# Side-chain replacements in a nanobody directed at a chitosanase

A helical valine was the most distinctive residue of the site on the target, a chitosanase from Actinomycetes: all three complementarity-determining regions (CDRs) of the starting nanobody converged on it. Every structure and outcome described here was predicted by a model, and none was tested experimentally.

Target sequence: MSQGKKDGVGALGQFIYFDALVMHGPGSDHASFGGIRATARKHASPPSEGGDETEWLNAVLDARVKVVREEAAHDDTSRVDTEQRTFLKARNLDLRTPLVWRTYGDRYEIS

Starting nanobody: EVQLVESGGGLVQAGGFLRLSCELRGSPVSKYIMAWFRQAPGKEREFVAGMRKLTFYAEFVKGRFTISRDNAKSTVYLQMSSLKPEDTAIYFCARLRSLLYTNLEDGVDYWGRGTQVTVSS

Predicted complex (target, then binder):
């Protein structure tokens, strides 16, 4: 079971997790997805633990932005952050508009 | 200037294998999501495989292709095996900023020129 399903996030959350996993890798060090998730848990709880999904995903994005900035002196985080936060602000947690992520080796279903 | 140079394409019989290479110049290969796309005659270009810290593949690959990289050579590879005539296409290397796009190609900031793979029956 993917971490996204374990945390109880919908399709957008699972997609956010997948993008972060591809970019930062699985693992528990500060700059890996596990570290990002651990940092987010200082500020919010995932839905599986009773937290609000939107608040949780914003905390994950905040933590990810910090890691990206630490890895580069001047980093363009605005495109990724803006796009993901736009869907989150519209509360499009299940990707009901036609945004379809289609293919990868470990297929993540976006529905 | 960022450039992507593919090589390794050619003619191969069904069941055969090829290794495609993509050299990324002007940018570290390790910082970006690198991907392979392909375009068969008369079809839309489609995603094949991608990676940065995690690898991911199109469903049709079904374990037949492996993406990898060599950071020291600034090169990304696509190892293709069990090739089928349906795999005949121009294969393009691409650099992506992120995966969160309605059309994945909208996330591509640099494309290679492509390398032809032809699989005969």
């Amino acid at each position: 079971m993917s971490q996204g399903k374990k945390d109880g996030v919908g399709a957008l959350g699972q997609f956010i997790y997948f993008d972060a996993l591809v970019m930062h890798g699985p693992g528990s060090d500060h700059a890996s997805f596990g570290g990002i998730r651990a940092t987010a848990r200082k500020h919010a709880s995932p839905p599986s633990e009773g937290g609000d999904e939107t608040e949780w995903l914003n905390a994950v994005l905040d933590a990810r932005v910090k890691v990206v900035r630490e890895e580069a002196a001047h980093d363009d985080t605005s495109r990724v952050d803006t796009e993901q936060r736009t869907f989150l602000k519209a509360r499009n947690l299940d990707l009901r508009t036609p945004l379809v992520w289609r293919t990868y080796g470990d297929r993540y279903e976006i529905s | 200037e960022v450039q992507l140079v593919e090589s390794g394409g050619g003619l191969v019989q069904a069941g055969g294998f090829l290794r495609l290479s993509c050299e990324l110049r002007g940018s570290p290969v390790s910082k970006y999501i690198m991907a392979w796309f392909r375009q068969a005659p008369g079809k839309e270009r489609e995603f094949v495989a991608g990676m940065r810290k995690l690898t991911f593949y199109a469903e049709f690959v079904k374990g037949r292709f492996t993406i990898s990289r060599d950071n020291a050579k600034s090169t990304v590879y696509l190892q293709m095996s069990s090739l089928k005539p349906e795999d005949t296409a121009i294969y393009f290397c691409a650099r992506l900023r992120s995966l969160l796009y309605t059309n994945l190609e909208d996330g591509v900031d640099y494309w290679g020129r492509g390398t032809q793979v032809t699989v005969s029956s």

Numbering is sequential along each chain and follows no antibody scheme. The valine, Val22, shared its helix with target Phe15, Phe18, Asp19, Leu21, Met23 and His24. Another target helix supplied Arg79, and a strand and adjoining loop supplied Trp101, Thr103 and Tyr104. All replacements were made in the nanobody, each time in the best design so far, termed the parent sequence.

## Trial 1: I33Y/A58H/L100Q/T102Y

In the nanobody, Ile33 (CDR1) rested on target Val22 and Met23, and Leu100 (CDR3) on target Phe15 and Gln84; Ala58 and Thr102 only grazed the surface. Predicted affinity for the variant fell sharply, and it could not be placed reliably. Crowding at position 33 or polarity at position 100 may have disturbed hydrophobic packing.

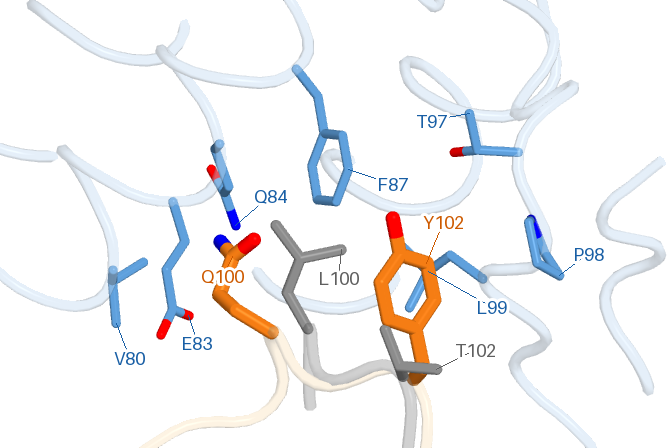
L100Q/T102Y overlaid on the parent pose near target Glu83, Gln84 and Phe87, with old side chains gray, new ones orange and target residues blue. Throughout, dashed lines are the polar contacts of just the one model drawn; the text goes by what most predictions agree on, which may be fewer bonds.

## Trial 2: K53R/F56Y

In CDR2, Lys53 formed a backbone hydrogen bond with target Val22 and lay along Met23, His24 and Gly25, while Phe56 contacted target Phe18, Val22 and Tyr104. Introduced into the parent sequence, K53R/F56Y produced a loss in predicted binding. The pose was uncertain, but the added tyrosine hydroxyl may have suited this nonpolar patch poorly.

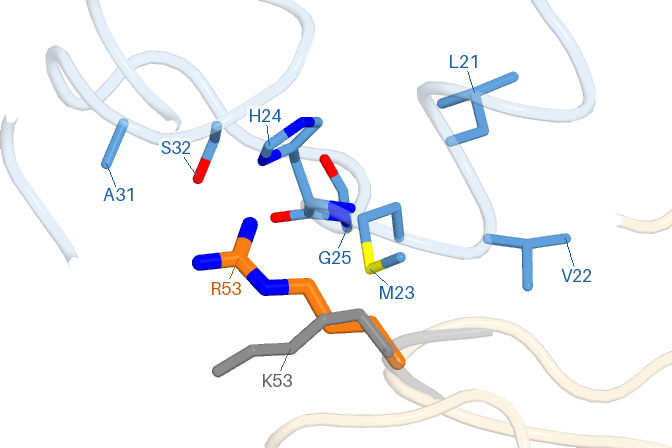
K53R overlaid on the parent pose beside target Val22, Met23, His24 and Gly25.

## Trial 3: K53I/L54V/A58R/S98F

Lys53 and Leu54 capped the target helix, the leucine covering its Leu21 and Val22; nanobody Ala58 and Ser98 were peripheral. In the variant, the modelled interaction was roughly preserved, and the parent sequence was retained.

Ile53 kept the lysine's contacts, and Val54 added a backbone hydrogen bond to target Val22. Arg58 and Phe98 found no steady partner. In the shifted pose, nanobody Tyr101 reached target Phe15, while Leu100 left it and Phe56 left target Tyr104. These changes may have cancelled out.

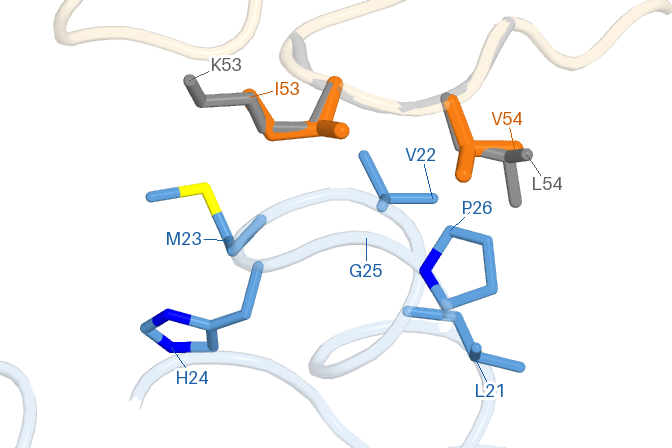
K53I/L54V near target Leu21, Val22, Met23 and His24, with the parent overlaid on the new pose.

## Trial 4: I33H/R52W/E59P/T102G

Nanobody Ile33 and Arg52 both lay against target Val22 and Met23, and the arginine hydrogen-bonded to the Met23 backbone. Glu59 and Thr102 made only glancing contact. Predicted affinity dropped steeply, with no dependable pose. Two rings may have fitted badly against the helix, and proline and glycine could also have altered the loops.

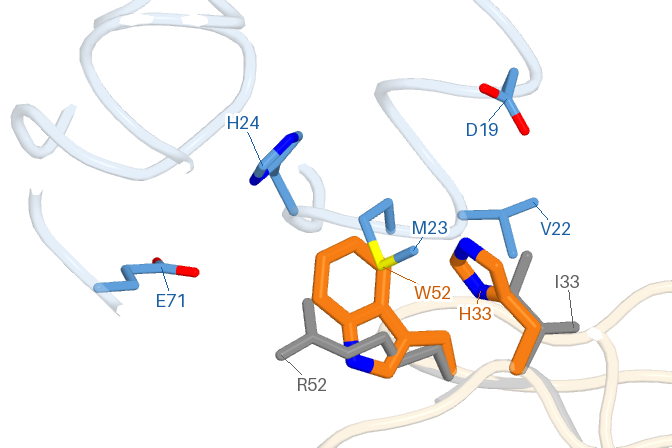
I33H/R52W overlaid on the parent pose near target Asp19, Val22, Met23 and Glu71.

## Trial 5: I33Y/F56W

Nanobody Ile33 and Phe56 flanked target Val22, also reaching Met23 and Phe18, respectively. Together, the replacements produced a loss in computed binding. The model settled on no clear pose. Both side chains had grown, suggesting limited room around the valine.

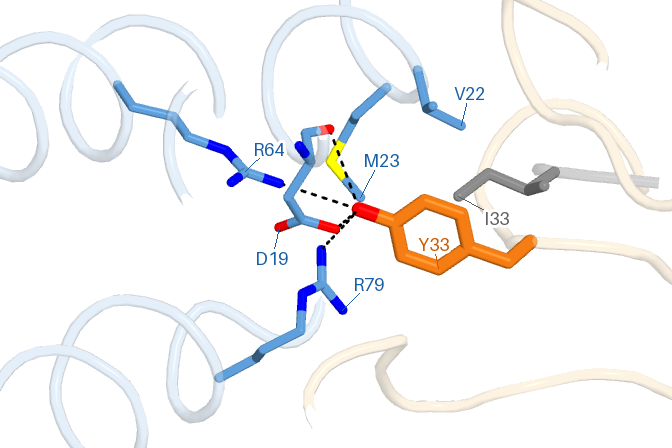
I33Y with target Asp19, Val22, Met23 and Arg79.

## Trial 6: Y57T/S98G/L99A/L100Q

Nanobody Leu99 covered target Phe18, Asp19 and Val22, with a backbone hydrogen bond to Asp19, and Leu100 met target Phe15 and Gln84. Tyr57 and Ser98 hardly engaged the surface. In this variant, the predicted interaction was greatly weakened and the placement unreliable. Removing both leucines probably cost CDR3 much of its hydrophobic contact.

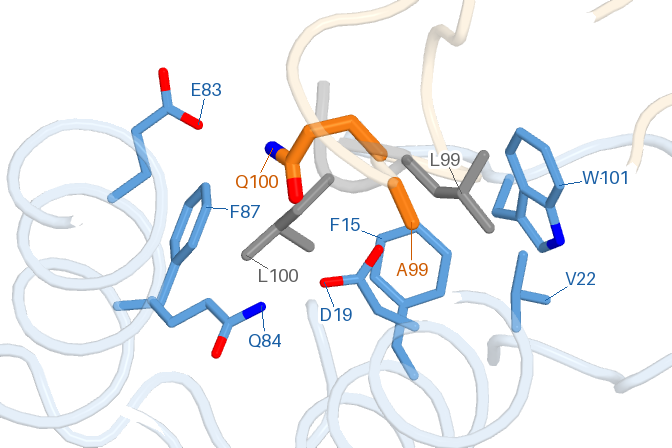
L99A/L100Q overlaid on the parent pose near target Phe15, Asp19, Val22 and Phe87.

## Trial 7: K53E/F56Y/A58T/R97N

In CDR2, Lys53 and Phe56 bordered target Val22, and Ala58 brushed target Thr103 and Tyr104. Arg97 in CDR3 lay against the like-charged target Arg79. Predicted affinity went down, and the pose was unresolved. Any relief of charge repulsion was apparently outweighed, perhaps by F56Y, which this variant shared with trial 2.

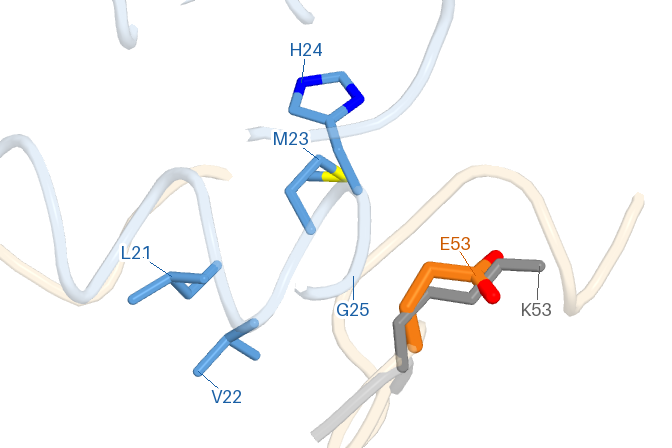
K53E beside target Val22, Met23, His24 and Gly25.

## Trial 8: R52N/L99F/L100V/Y101S

Nanobody Arg52 hydrogen-bonded to the target Met23 backbone, Leu99 and Leu100 covered target Phe18 and Phe15, and Tyr101 hydrogen-bonded to target Arg79. Introduced into the parent sequence, the set produced a large loss in predicted binding. No trustworthy pose emerged. Reshaping three consecutive CDR3 side chains may have spoiled the loop's fit.

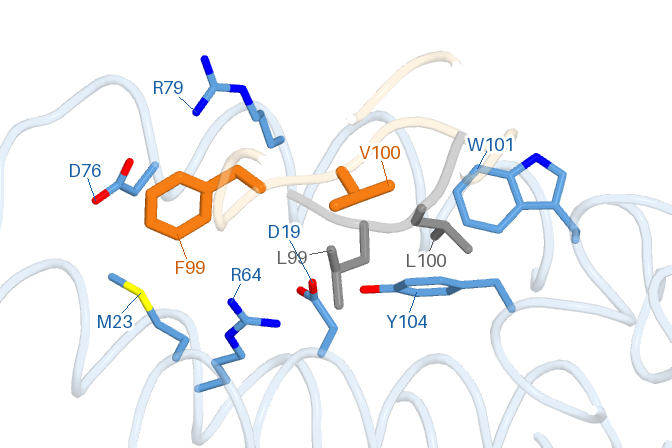
L99F/L100V with target Asp19, Met23, Arg79 and Trp101.

## Trial 9: R52L/Y101D

Nanobody Arg52 and Tyr101 supplied hydrogen bonds to the target Met23 backbone and Arg79, respectively. In the R52L/Y101D variant, the modelled interaction was severely weakened and its geometry uncertain. Aspartate might have paired with the target arginine, but losing the aromatic ring, as in trial 8, may have mattered more.

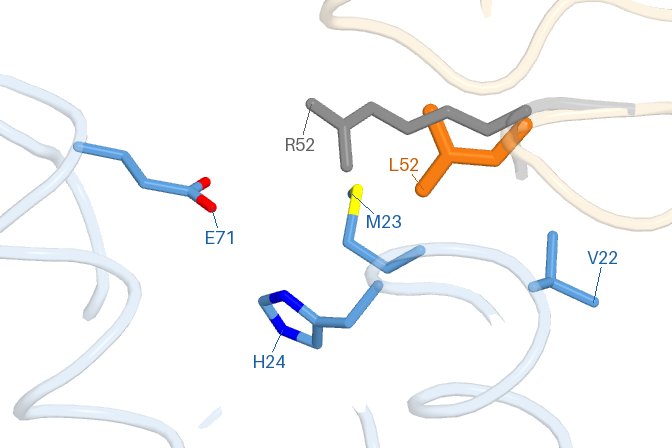
R52L overlaid on the parent pose near target Val22, Met23, His24 and Glu71.

## Trial 10: F56K/Y57W

Nanobody Phe56 sat among target Phe18, Val22 and Tyr104, whereas Tyr57 only skimmed target Thr103 and Tyr104. Predicted affinity declined markedly, and the nanobody had no well-defined position. Burying a lysine charge in this hydrophobic patch would be costly, although the tryptophan could have contributed.

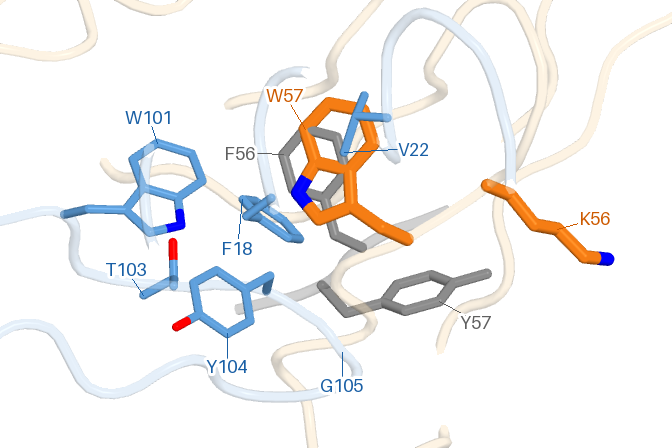
F56K/Y57W overlaid on the parent pose near target Phe18, Val22, Thr103 and Tyr104.

## Trial 11: R52N/T102S

Nanobody Arg52 contacted target Val22 and Met23 and hydrogen-bonded to the latter's backbone; Thr102 was marginal, near target Val100. The pair produced a gain in predicted binding, and the variant became the parent sequence.

Asn52 kept the packing without the hydrogen bond, and Ser102 had no steady partner. The pose shifted, moving nanobody Leu99 off target Val22 and onto Phe15. The contacts did not readily explain the gain, but they suggested that R52N alone had not caused the loss in trial 8.

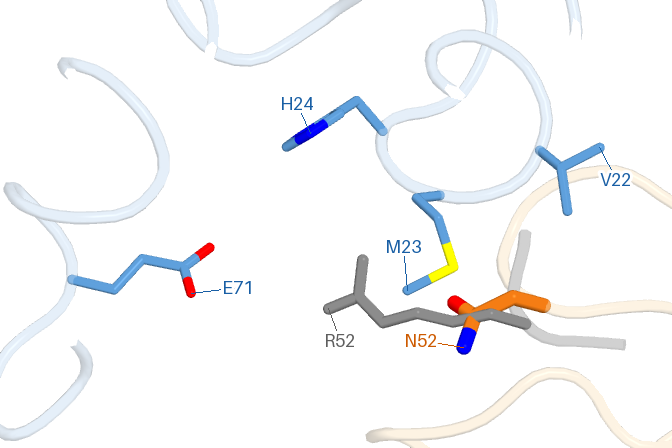
R52N with target Val22, Met23, His24 and Glu71.

## Trial 12: L99S/Y101V

In the new parent sequence, Leu99 lay on target Phe15 and Phe18, and Tyr101 on target Trp101. In the variant, the predicted interaction was much weakened, with no reliable pose. Serine and valine were probably too small to cover these aromatic residues, and serine was also polar.

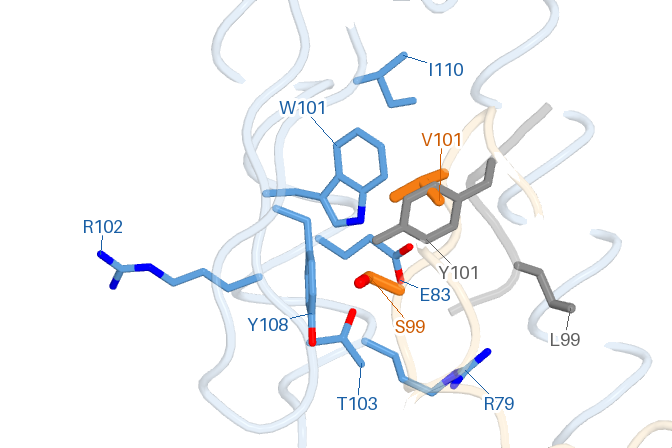
L99S/Y101V overlaid on the parent pose near target Arg79, Trp101, Tyr108 and Ile110.

## Trial 13: K31R/N52R/L54A/Y101F

Nanobody Lys31 grazed target Met23 and Asp76, and Asn52 contacted target Val22 and Met23. Leu54 covered target Leu21, Val22 and Pro26, with a backbone hydrogen bond to Val22, and Tyr101 rested on target Trp101. Predicted affinity rose greatly, and the variant was carried forward as the parent sequence.

Arg31 stayed peripheral. The restored Arg52 regained its hydrogen bond and reached target His74, while Ala54 kept the backbone bond and the Leu21 contact. Phe101 nestled among target Trp101, Tyr108 and Ile110, a nonpolar setting that plausibly suited a ring without a hydroxyl. As the pose shifted, nanobody Arg97 formed a salt bridge with target Asp106 and engaged the ring and backbone of target Tyr104, although Ser98 lost a hydrogen bond to target Glu83. No single replacement could be credited.

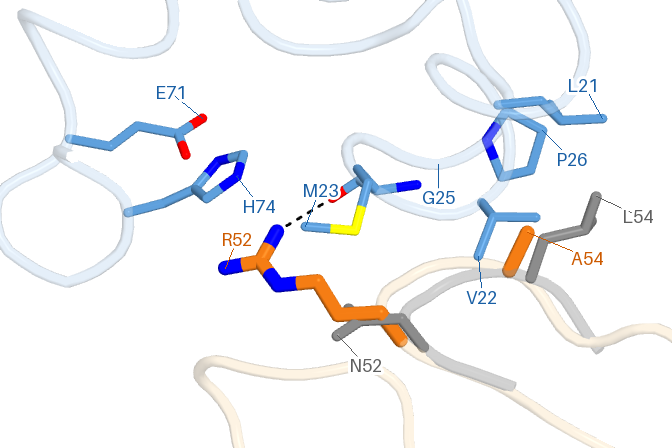
N52R/L54A with target Leu21, Val22, Met23 and His74.

## Trial 14: R52K/K53A/L99T/F101I

Nanobody Arg52 and Lys53 held the helix end around target Met23, Leu99 spanned target Phe15, Phe18, Asp19 and Val22, and Phe101 adjoined target Trp101. Introduced into the parent sequence, these replacements produced a large loss in computed binding.

Lys52 lacked the arginine's hydrogen bond, Ala53 left target Met23, and Thr99 hydrogen-bonded to target Asp19 but lost Val22. Ile101 moved to target Phe15, Phe87 and Leu95, and the shifted pose broke the Arg97 salt bridge. Shorter side chains apparently could not sustain the earlier arrangement.

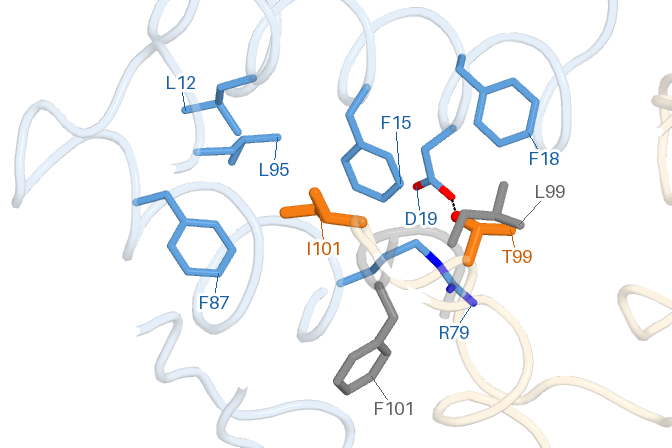
L99T/F101I near target Phe15, Phe18, Asp19 and Phe87, with the parent overlaid on the new pose.

## Trial 15: L99M/D106V

Nanobody Leu99 lay along the helix from target Phe15 to Val22, while the nanobody's own Asp106 had no steady partner. In the variant, the predicted interaction was substantially weakened.

Met99 lost target Phe15, Val106 brushed target Tyr108, and nanobody Ser98 regained its hydrogen bond to target Glu83. Leucine's branched shape may have fitted better, but these modest changes did not fully explain so large a loss.

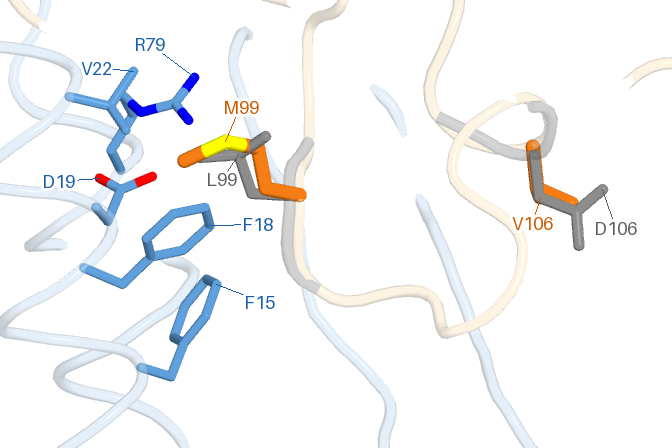
L99M/D106V with target Phe15, Phe18, Asp19 and Val22.

## Trial 16: F56W/R97S

Nanobody Phe56 contacted target Phe18 and Val22, and Arg97 linked target Arg79, Tyr104 and Asp106. Predicted affinity went down sharply.

Trp56 added contact with target Tyr104, but Ser97 only grazed target Arg79. The pose shifted, pulling nanobody Tyr32 off target Tyr104, Ala54 off Leu21 and Leu100 off Phe15, which Phe101 now reached. Loss of the arginine's salt bridge and hydrogen bonds was a likely cause, though F56W had also accompanied a loss in trial 5.

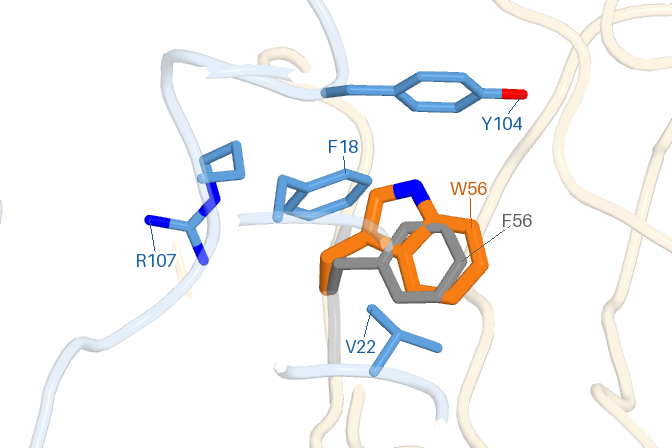
F56W near target Phe18, Val22 and Tyr104, with the parent overlaid on the new pose.

## Trial 17: Y32D/I33V/K53R/L99Y

In CDR1, Tyr32 rested on target Tyr104 and Ile33 on target Val22 and Met23; nanobody Lys53 and Leu99 also engaged Val22. The set produced a large loss in predicted binding, and the parent sequence was kept.

Asp32 found no partner, Val33 scarcely reached the helix, and Tyr99 lost target Val22. Nanobody Arg97 also lost its hydrogen bond to target Tyr104. A salt bridge from Arg53 to target Glu71 and a hydrogen bond from Tyr99 to target Asp19 apparently could not offset the lost packing.

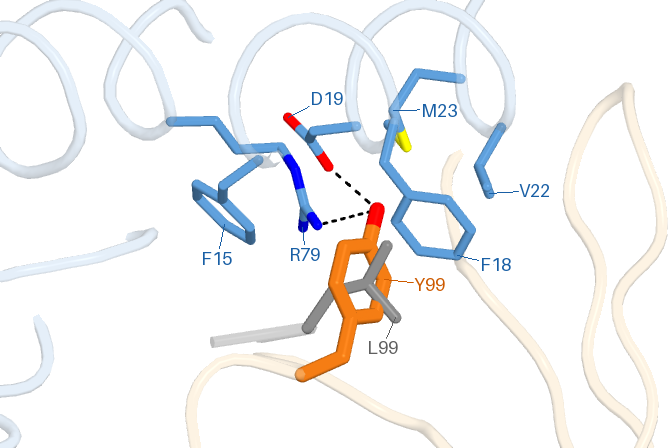
L99Y with target Phe15, Phe18, Asp19 and Val22.

## The resulting design

The best design came from trial 13 and differed from the start by K31R/L54A/Y101F/T102S. It was predicted to bind far better, with a confidently modelled interface.

Best sequence: EVQLVESGGGLVQAGGFLRLSCELRGSPVSRYIMAWFRQAPGKEREFVAGMRKATFYAEFVKGRFTISRDNAKSTVYLQMSSLKPEDTAIYFCARLRSLLFSNLEDGVDYWGRGTQVTVSS

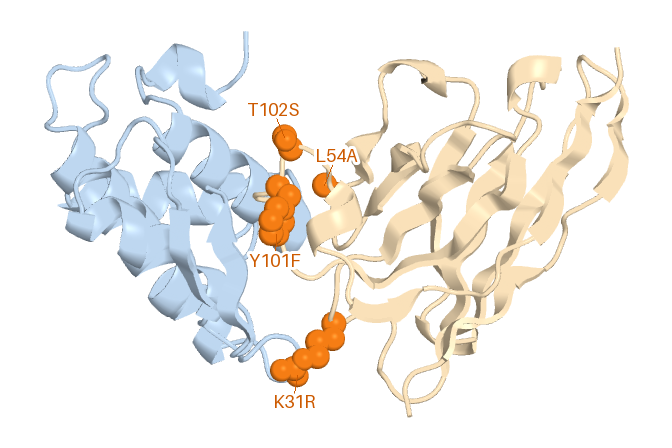
The whole final complex, with the target pale blue, the nanobody pale orange and side chains that differ from the start as orange spheres.

## What the predictions favored

Because replacements were always combined, these preferences remain inferences. Around target Val22, the predictions favored closely fitting hydrophobic side chains: nanobody Ile33, Phe56 and Leu99. Nanobody positions 53 and 54 bound the target Val22 backbone and tolerated some variation, including a small residue at 54. Arg52 added a hydrogen bond to the target Met23 backbone, although asparagine was also accommodated there.

In CDR3, the favored arrangement placed Leu100 against target Phe15, Phe87, Leu95 and Trp101, and Phe101 against target Trp101, Tyr108 and Ile110. Nanobody Arg97 supplied a long, positive side chain to target Asp106 and the Tyr104 backbone, with nanobody Tyr32 lying on that tyrosine.

The predictions disfavored variants with rings or a shorter side chain at nanobody position 33, added bulk or charge at 56, a shortened Arg97, any replacement tried for either CDR3 leucine, or a nonaromatic residue at 101. New polar bonds did not rescue designs that gave up hydrophobic packing.